Side-chain substitutions in a minibinder against MobC

The target is the plasmid mobilization relaxosome protein MobC from Streptomyces, or possibly one domain of it.

Target sequence: MNDEEFMQVQARAIALGISVPRTLVEAAIGVPPLTRRERDVLHQELTGLKFLLGNLTNNVNQIARALNSDADVPTRQIRAVLERAAAAAARVEALAEEYRAS

Starting binder sequence: MSKKKKKYKRFVRQWLEQLEPYHEHSSVTIALIDIQLLLNILGINDEEIRKEVMEKAKEIIEAGEDFEVIVDKLEKVFLEALEKKEKKEKN

This is the structural model for those sequences.
């Protein structure tokens, strides 16, 4: 993942109130103490997280728009957002555990 | 209560009732993420108000009360936050 893609993931996580661990940020943008294989795995995980956070942002915006109109918000739509948030949090936690200081 | 206020109150309760899977054994961190998402949806962007909500929500969730009590208390916190948002927007 290039620096621009990482900045987009970070910005979306901040907008959603999801914290990105500092170790993960430093690994993605700097010259980290990671091997080439570890860097490739990290890139794959951050790309997946980017798509999850993007989808979550879209769902949050859809719900906010419905709340400010005459439309109802179905419970299934709320559950989908919460499930995606839990999945994103789980992936962040897994990455943080993988890269926790040895 | 105005029609808009009634809709927001109903939505807040609807959202909070979906937190049940996180109530007893889930991470407090995950529950707090869901609280932040609700703040975003409600358009509560004032940092002072958000900080107060997050602090109160953490205390309520960590108290270990029955889920129904947690929802009742969190609902009051969000309704108060909405009132504070309206007052600040008038200024």
């Amino acid at each position: 993942m290039n620096d621009e893609e990482f900045m987009q993931v970070q910005a979306r996580a901040i907008a959603l109130g999801i914290s990105v661990p500092r170790t993960l940020v430093e690994a993605a943008i700097g010259v980290p103490p990671l091997t080439r294989r570890e860097r490739d795995v990290l890139h794959q995980e951050l790309t997946g997280l980017k798509f999850l956070l993007g989808n979550l942002t879209n769902n949050v915006n859809q719900i906010a728009r419905a709340l400010n109109s005459d439309a109802d918000v179905p419970t299934r739509q709320i559950r989908a957002v919460l499930e995606r948030a839990a999945a994103a949090a789980a992936r962040v936690e897994a990455l943080a555990e993988e890269y926790r200081a040895s | 209560m105005s029609k808009k206020k009634k809709k927001y109150k109903r939505f807040v309760r609807q959202w909070l009732e979906q937190l049940e899977p996180y109530h007893e054994h889930s991470s407090v961190t995950i529950a707090l993420i869901d609280i932040q998402l609700l703040l975003n949806i409600l358009g509560i962007n004032d940092e002072e108000i958000r900080k107060e909500v997050m602090e109160k929500a953490k205390e309520i969730i960590e108290a270990g009360e029955d889920f129904e009590v947690i929802v009742d208390k969190l609902e009051k916190v969000f309704l108060e936050a909405l009132e504070k948002k309206e007052k600040k927007e008038k200024n």

All structures and binding effects described here come from computational prediction, not from measurement.

The binder's Lys7 hydrogen-bonds to the target backbone at Ala66, Ser69 and Ala71 and touches Leu67, while its Trp15 rests against target Ile78, Val81 and Leu82. Is complex formation favoured or disfavoured by K7V+W15H? It is predicted to be strongly disfavoured. No reliable bound arrangement emerges. Valine cannot make lysine's hydrogen bonds and histidine offers less nonpolar surface than tryptophan, so either substitution could be responsible.

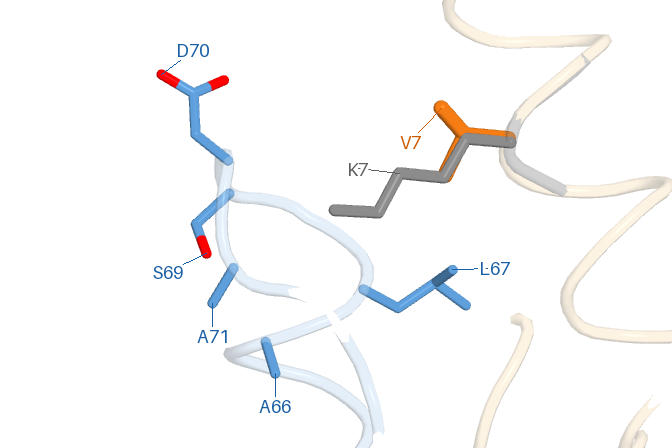
K7V is overlaid on the earlier pose near target Ala66 to Ala71, with the old side chain gray, the new one orange and target residues blue. Throughout, dashed lines are the polar contacts of just the one model drawn; a bond that most other predictions lack is treated as absent in the text.

Binder Phe11 sits among target Ile63, Leu67, Val73 and Ile78, and binder Asn40 hydrogen-bonds to the backbone of target Ala15. What happens to binding in the F11V+N40V variant? It is predicted to fall sharply. The binder cannot be placed with confidence, perhaps because of the missing ring, the missing amide or both.

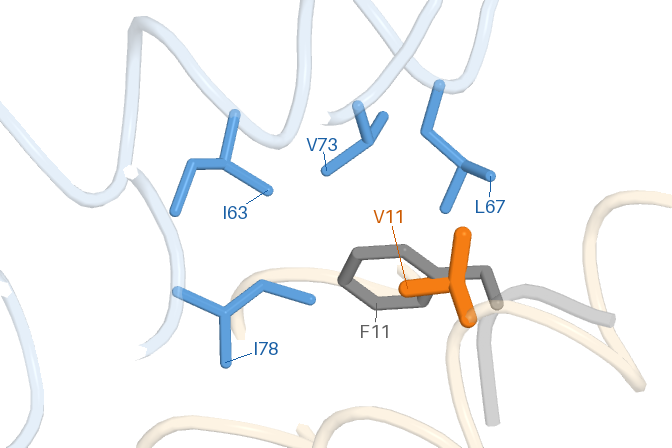
F11V is shown with target Ile63, Leu67, Val73 and Ile78.

Binder Lys7 bonds to the target backbone around Ser69, and binder Asp34, on the second helix, touches target Leu82. Does K7M+D34E confer improved recognition of the target? No, predicted recognition worsens greatly. The modelled complex is uncertain. Methionine has a similar reach to lysine but lacks its hydrogen-bonding tip, though the longer acid at position 34 may also contribute.

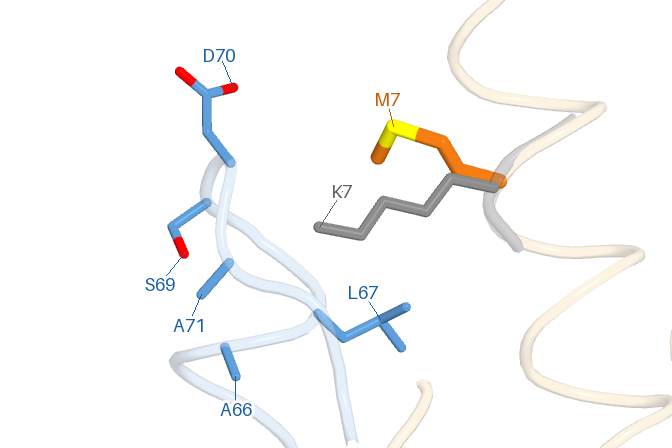
K7M is overlaid on the earlier pose near target Ala66 to Ala71.

Is complex formation favoured or disfavoured by F11I, which replaces the binder ring lying among target Ile63, Leu67, Val73 and Ile78? It is heavily disfavoured in the prediction. No dependable pose results. Isoleucine is also nonpolar, so this cluster probably needs the size and flat shape of phenylalanine.

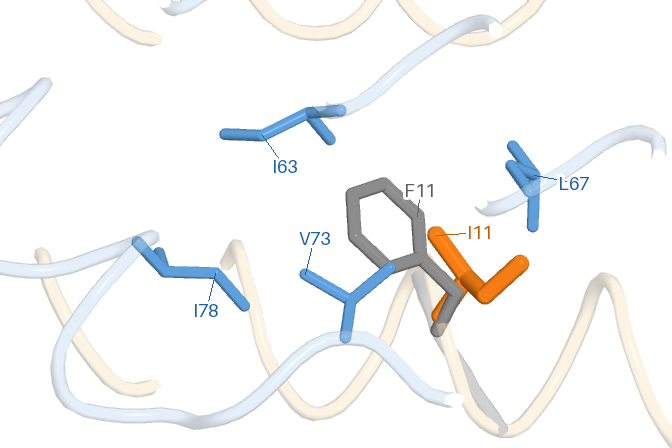
F11I is overlaid on the earlier pose with target Ile63, Leu67, Val73 and Ile78.

Gln36, on the binder's second helix, lies against Gly17 in a target loop. What happens to binding in the Q36S variant? Computed binding drops steeply. The binder's placement becomes unclear. Glycine leaves the target backbone exposed, and serine may be too short to cover it.

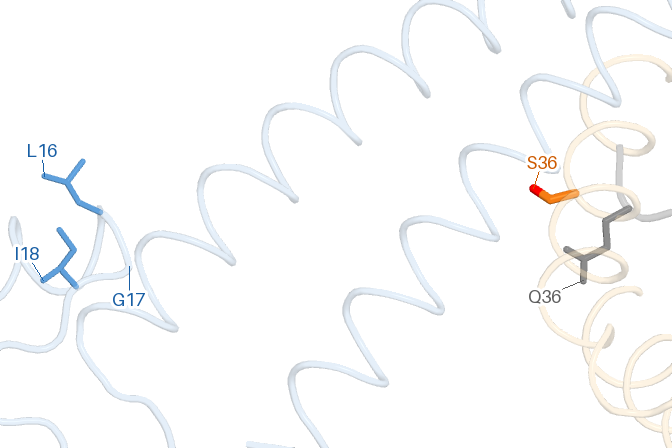
Q36S is shown with target Leu16, Gly17 and Ile18.

Leu19, on the binder's first helix, contacts target Leu82. Does L19M confer improved recognition? Yes, predicted recognition improves, and this variant replaces the starting design as the current lead. Met19 touches the same target leucine, so the contacts alone do not explain the gain. Its flexible, unbranched chain may simply fit more comfortably.

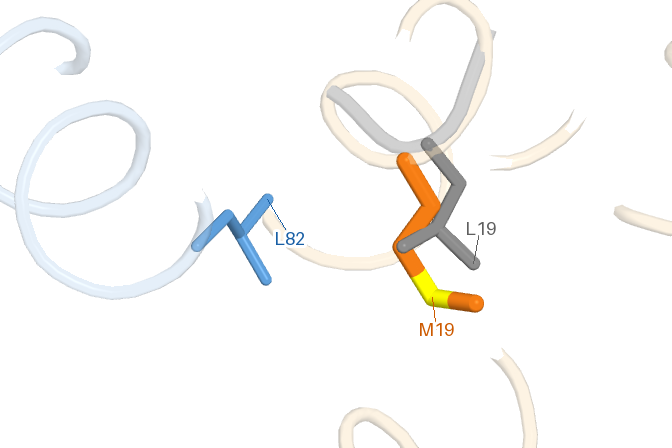
L19M is shown with target Leu82.

Binder Gln14 hydrogen-bonds to target Thr75 and the backbone of Val73, and leans on Ile78. Is complex formation favoured or disfavoured by Q14E? Relative to the current lead, it is predicted to be strongly disfavoured. No trustworthy complex is found. Charged glutamate cannot donate a hydrogen bond to a backbone carbonyl, and nothing in this variant appears to offset that loss.

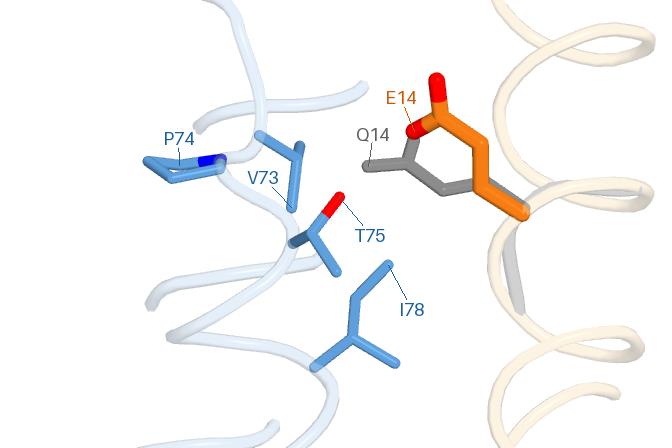
Q14E is overlaid on the earlier pose with target Val73, Pro74, Thr75 and Ile78.

What happens to binding in the F11Y variant, which adds a hydroxyl to the binder ring facing target Ile63, Leu67, Val73 and Ile78? It is expected to go far down. The model gives no reliable pose. The hydroxyl probably crowds this nonpolar site or is buried without a partner.

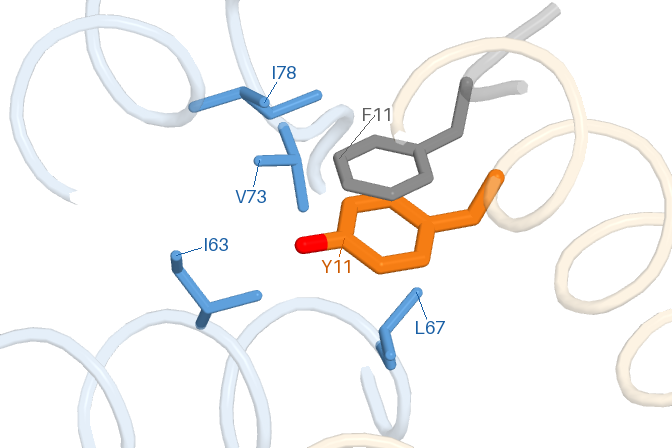
F11Y is shown with target Ile63, Leu67, Val73 and Ile78.

Binder Gln14 meets target Val73, Thr75 and Ile78, and its neighbour Trp15 covers target Ile78, Val81 and Leu82. Does Q14E+W15Y confer improved recognition? No, modelled recognition is much worse. Glu14 keeps target Thr75 and Ile78 but loses the Val73 bond, and the smaller Tyr15 no longer reaches target Val81. Binder Leu37 gains target Leu56, while binder Ile41 loses target Ala64. Since Q14E is costly alone, the tyrosine cannot be singled out for blame.

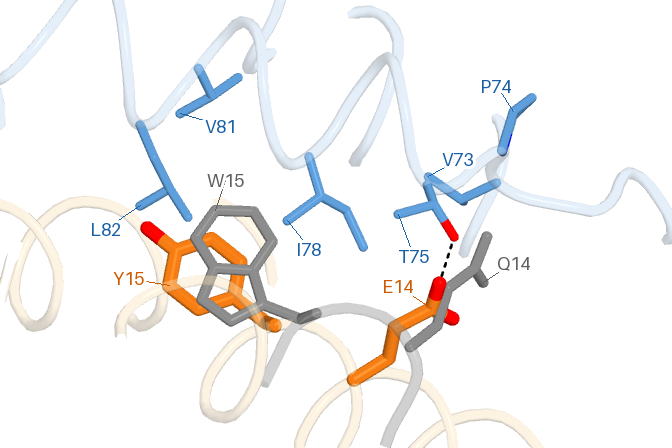
Q14E+W15Y is shown with target Val73, Thr75, Ile78, Val81 and Leu82.

Binder Ile41 nestles against Val60, Ile63 and Ala64 on a target helix. Is complex formation favoured or disfavoured by I41W? The prediction strongly disfavours it. No convincing arrangement appears, plausibly because the indole is too bulky for the space between the helices.

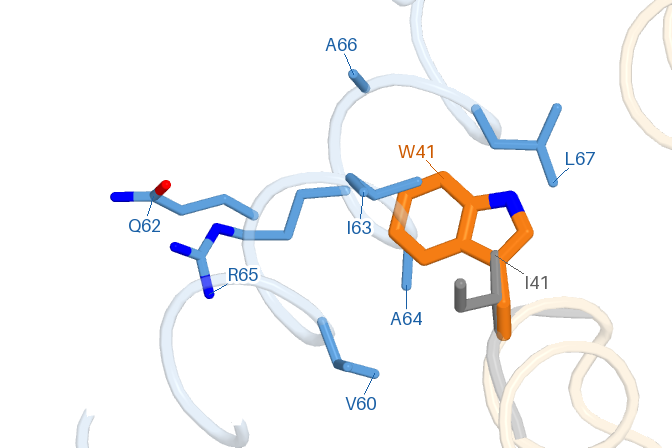
I41W is overlaid on the earlier pose near target Val60, Ile63 and Ala64.

Binder Tyr8 rests on target Leu67 and hydrogen-bonds to target Asn68. What happens to binding in the Y8L variant? Predicted binding weakens greatly. The pose is left in doubt. Leucine retains nonpolar character but has neither ring nor hydroxyl, suggesting that at least one of these matters.

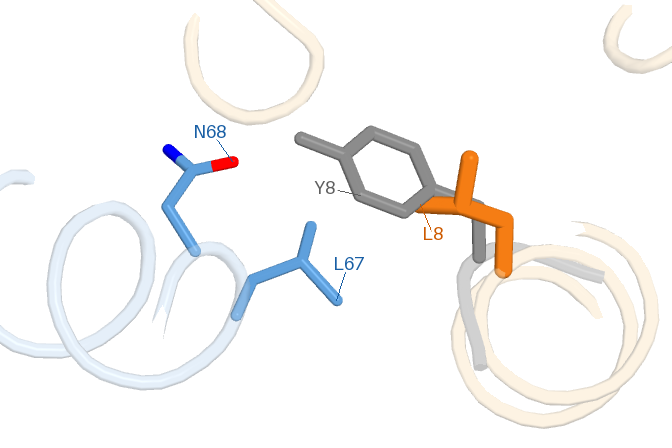
Y8L is overlaid on the earlier pose with target Leu67 and Asn68.

Does Q36W, which replaces the binder glutamine lying on target Gly17, confer improved recognition? No, computed recognition is far poorer. Trp36 makes no lasting contact with the target. With both serine and tryptophan faring badly, glutamine's intermediate size and flexibility seem to suit this loop.

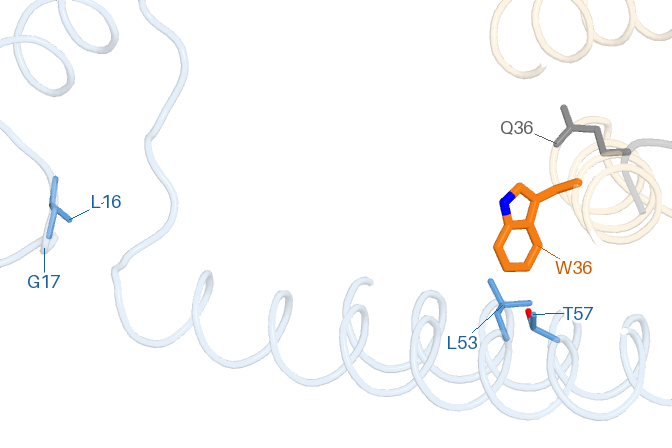
Q36W is shown with target Leu16, Gly17, Leu53 and Thr57.

Binder Tyr8 engages target Leu67 and Asn68, and binder Gln14 engages target Val73, Thr75 and Ile78. Is complex formation favoured or disfavoured by Y8R+Q14E? It is predicted to be heavily disfavoured. No secure placement emerges. Arginine may be a poor stand-in for the ring, but Q14E alone could account for the result.

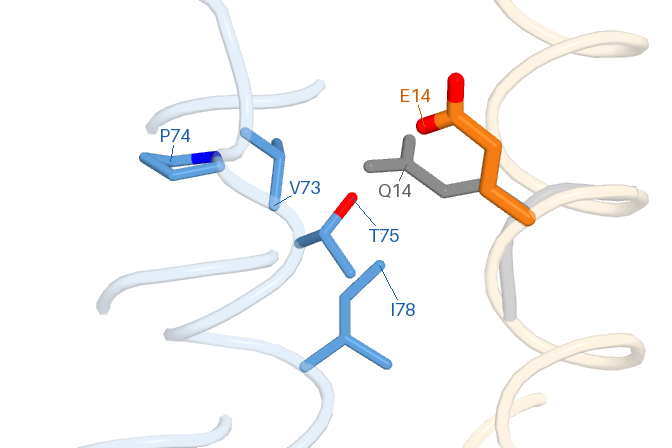
Q14E is overlaid on the earlier pose with target Val73, Pro74, Thr75 and Ile78.

Binder Gln14 bonds to target Val73 and Thr75, while binder Asp34 touches target Leu82. What happens to binding in the Q14E+D34Q variant? It is predicted to go up, and both substitutions join L19M in the current lead. Glu14 loses the Val73 bond but both bonds to and presses against target Thr75, still touching Ile78. Gln34 keeps the contact with target Leu82 and adds a hydrogen bond to its backbone.

Elsewhere, binder Tyr22 trades its packing against target Glu83 for a bond to that residue's backbone, binder Ile30 shifts from target Ala89 to Ala86, and binder Leu37 gains target Leu56. Only D34Q separates this variant from Q14E alone, so it makes the difference here, probably because an amide can donate a hydrogen bond that aspartate cannot. Whether Glu14 itself helps is unresolved.

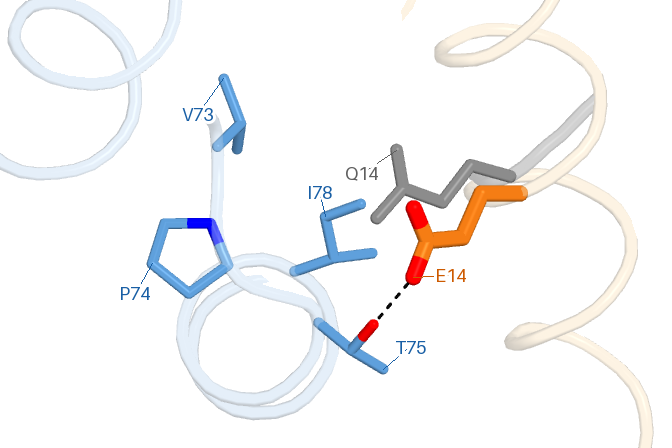
Q14E is shown with target Val73, Pro74, Thr75 and Ile78.

Ala31, on the binder's second helix, has no persistent contact with the target. Does A31W confer improved recognition? No, predicted recognition is worse than for the current lead. Trp31 finds no steady partner either. However, binder Ile33 moves from target Ile18 to Ala11, Ile14 and Ala89, and binder Gln36 and Leu37 lose target Gly17 and Leu16, respectively. The added bulk may indirectly shift how this helix sits.

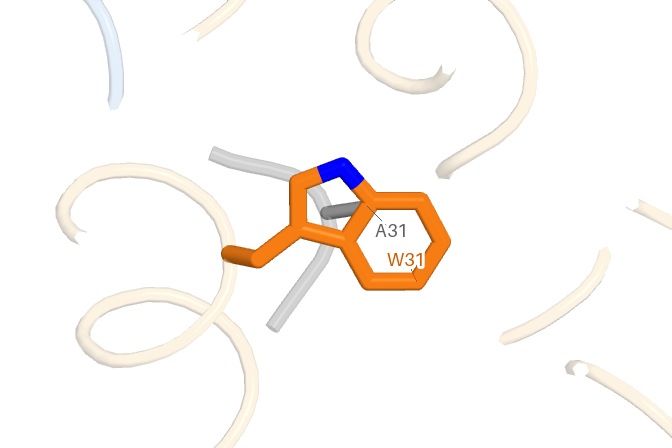
A31W is shown, with no target residue close enough to be drawn.

Binder Trp15 covers target Ile78, Val81 and Leu82, whereas binder Glu24 has no stable target contact. Is complex formation favoured or disfavoured by W15Y+E24K? Neither; predicted formation is about the same, and the current lead stays. Tyr15 keeps target Ile78 and Leu82 but misses Val81, and Lys24 remains unengaged. Binder Tyr22 regains packing against target Glu83, while binder Ile41 loses target Ala64. The smaller ring seems adequate here, although an offsetting effect of Lys24 is possible.

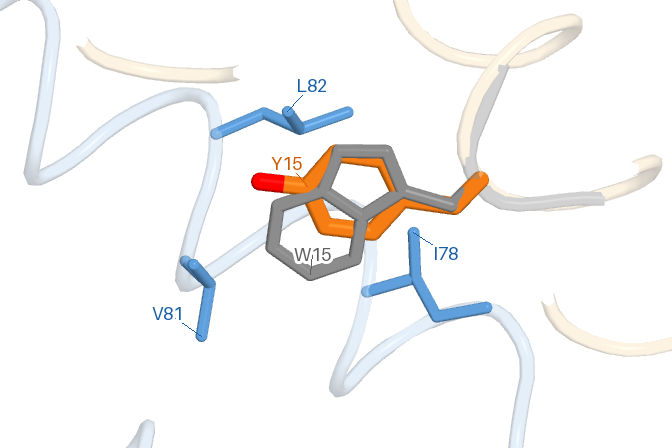
W15Y is shown with target Ile78, Val81 and Leu82.

The best design overall carries Q14E+L19M+D34Q. It is predicted to bind far better than the starting design, and its interface is modelled with confidence.

Final binder sequence: MSKKKKKYKRFVREWLEQMEPYHEHSSVTIALIQIQLLLNILGINDEEIRKEVMEKAKEIIEAGEDFEVIVDKLEKVFLEALEKKEKKEKN

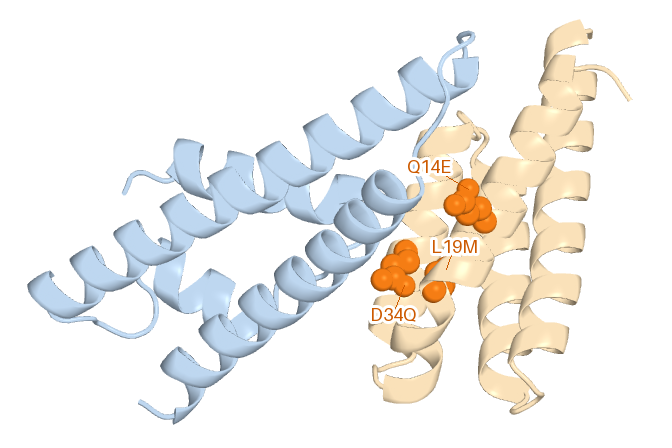
The whole final complex is shown with the target pale blue, the binder pale orange and the side chains that differ from the start as orange spheres.

The predictions favour a binder that covers the target's nonpolar surface from Val60 to Ala86 and hydrogen-bonds to the backbone alongside it. On the binder's first helix, they favour phenylalanine at 11, tyrosine at 8, methionine over leucine at 19, and tryptophan or perhaps tyrosine at 15. Binder Lys7, Gln18 and Tyr22 supply further packing and hydrogen bonds. On the second helix, they favour glutamine at 34 and 36 and a compact isoleucine at 41, supported by nonpolar Ile30, Ile33 and Leu37 and by Asn40's bond to the target backbone.

The same predictions argue against shrinking or hydroxylating the binder's Phe11, putting leucine at 8 or serine at 36, and adding tryptophan at 31, 36 or 41. Replacing Lys7 or Asn40 looks risky, though the evidence comes only from paired substitutions. Glutamate at 14 is predicted to fare well only alongside Gln34, so it should not be carried over alone.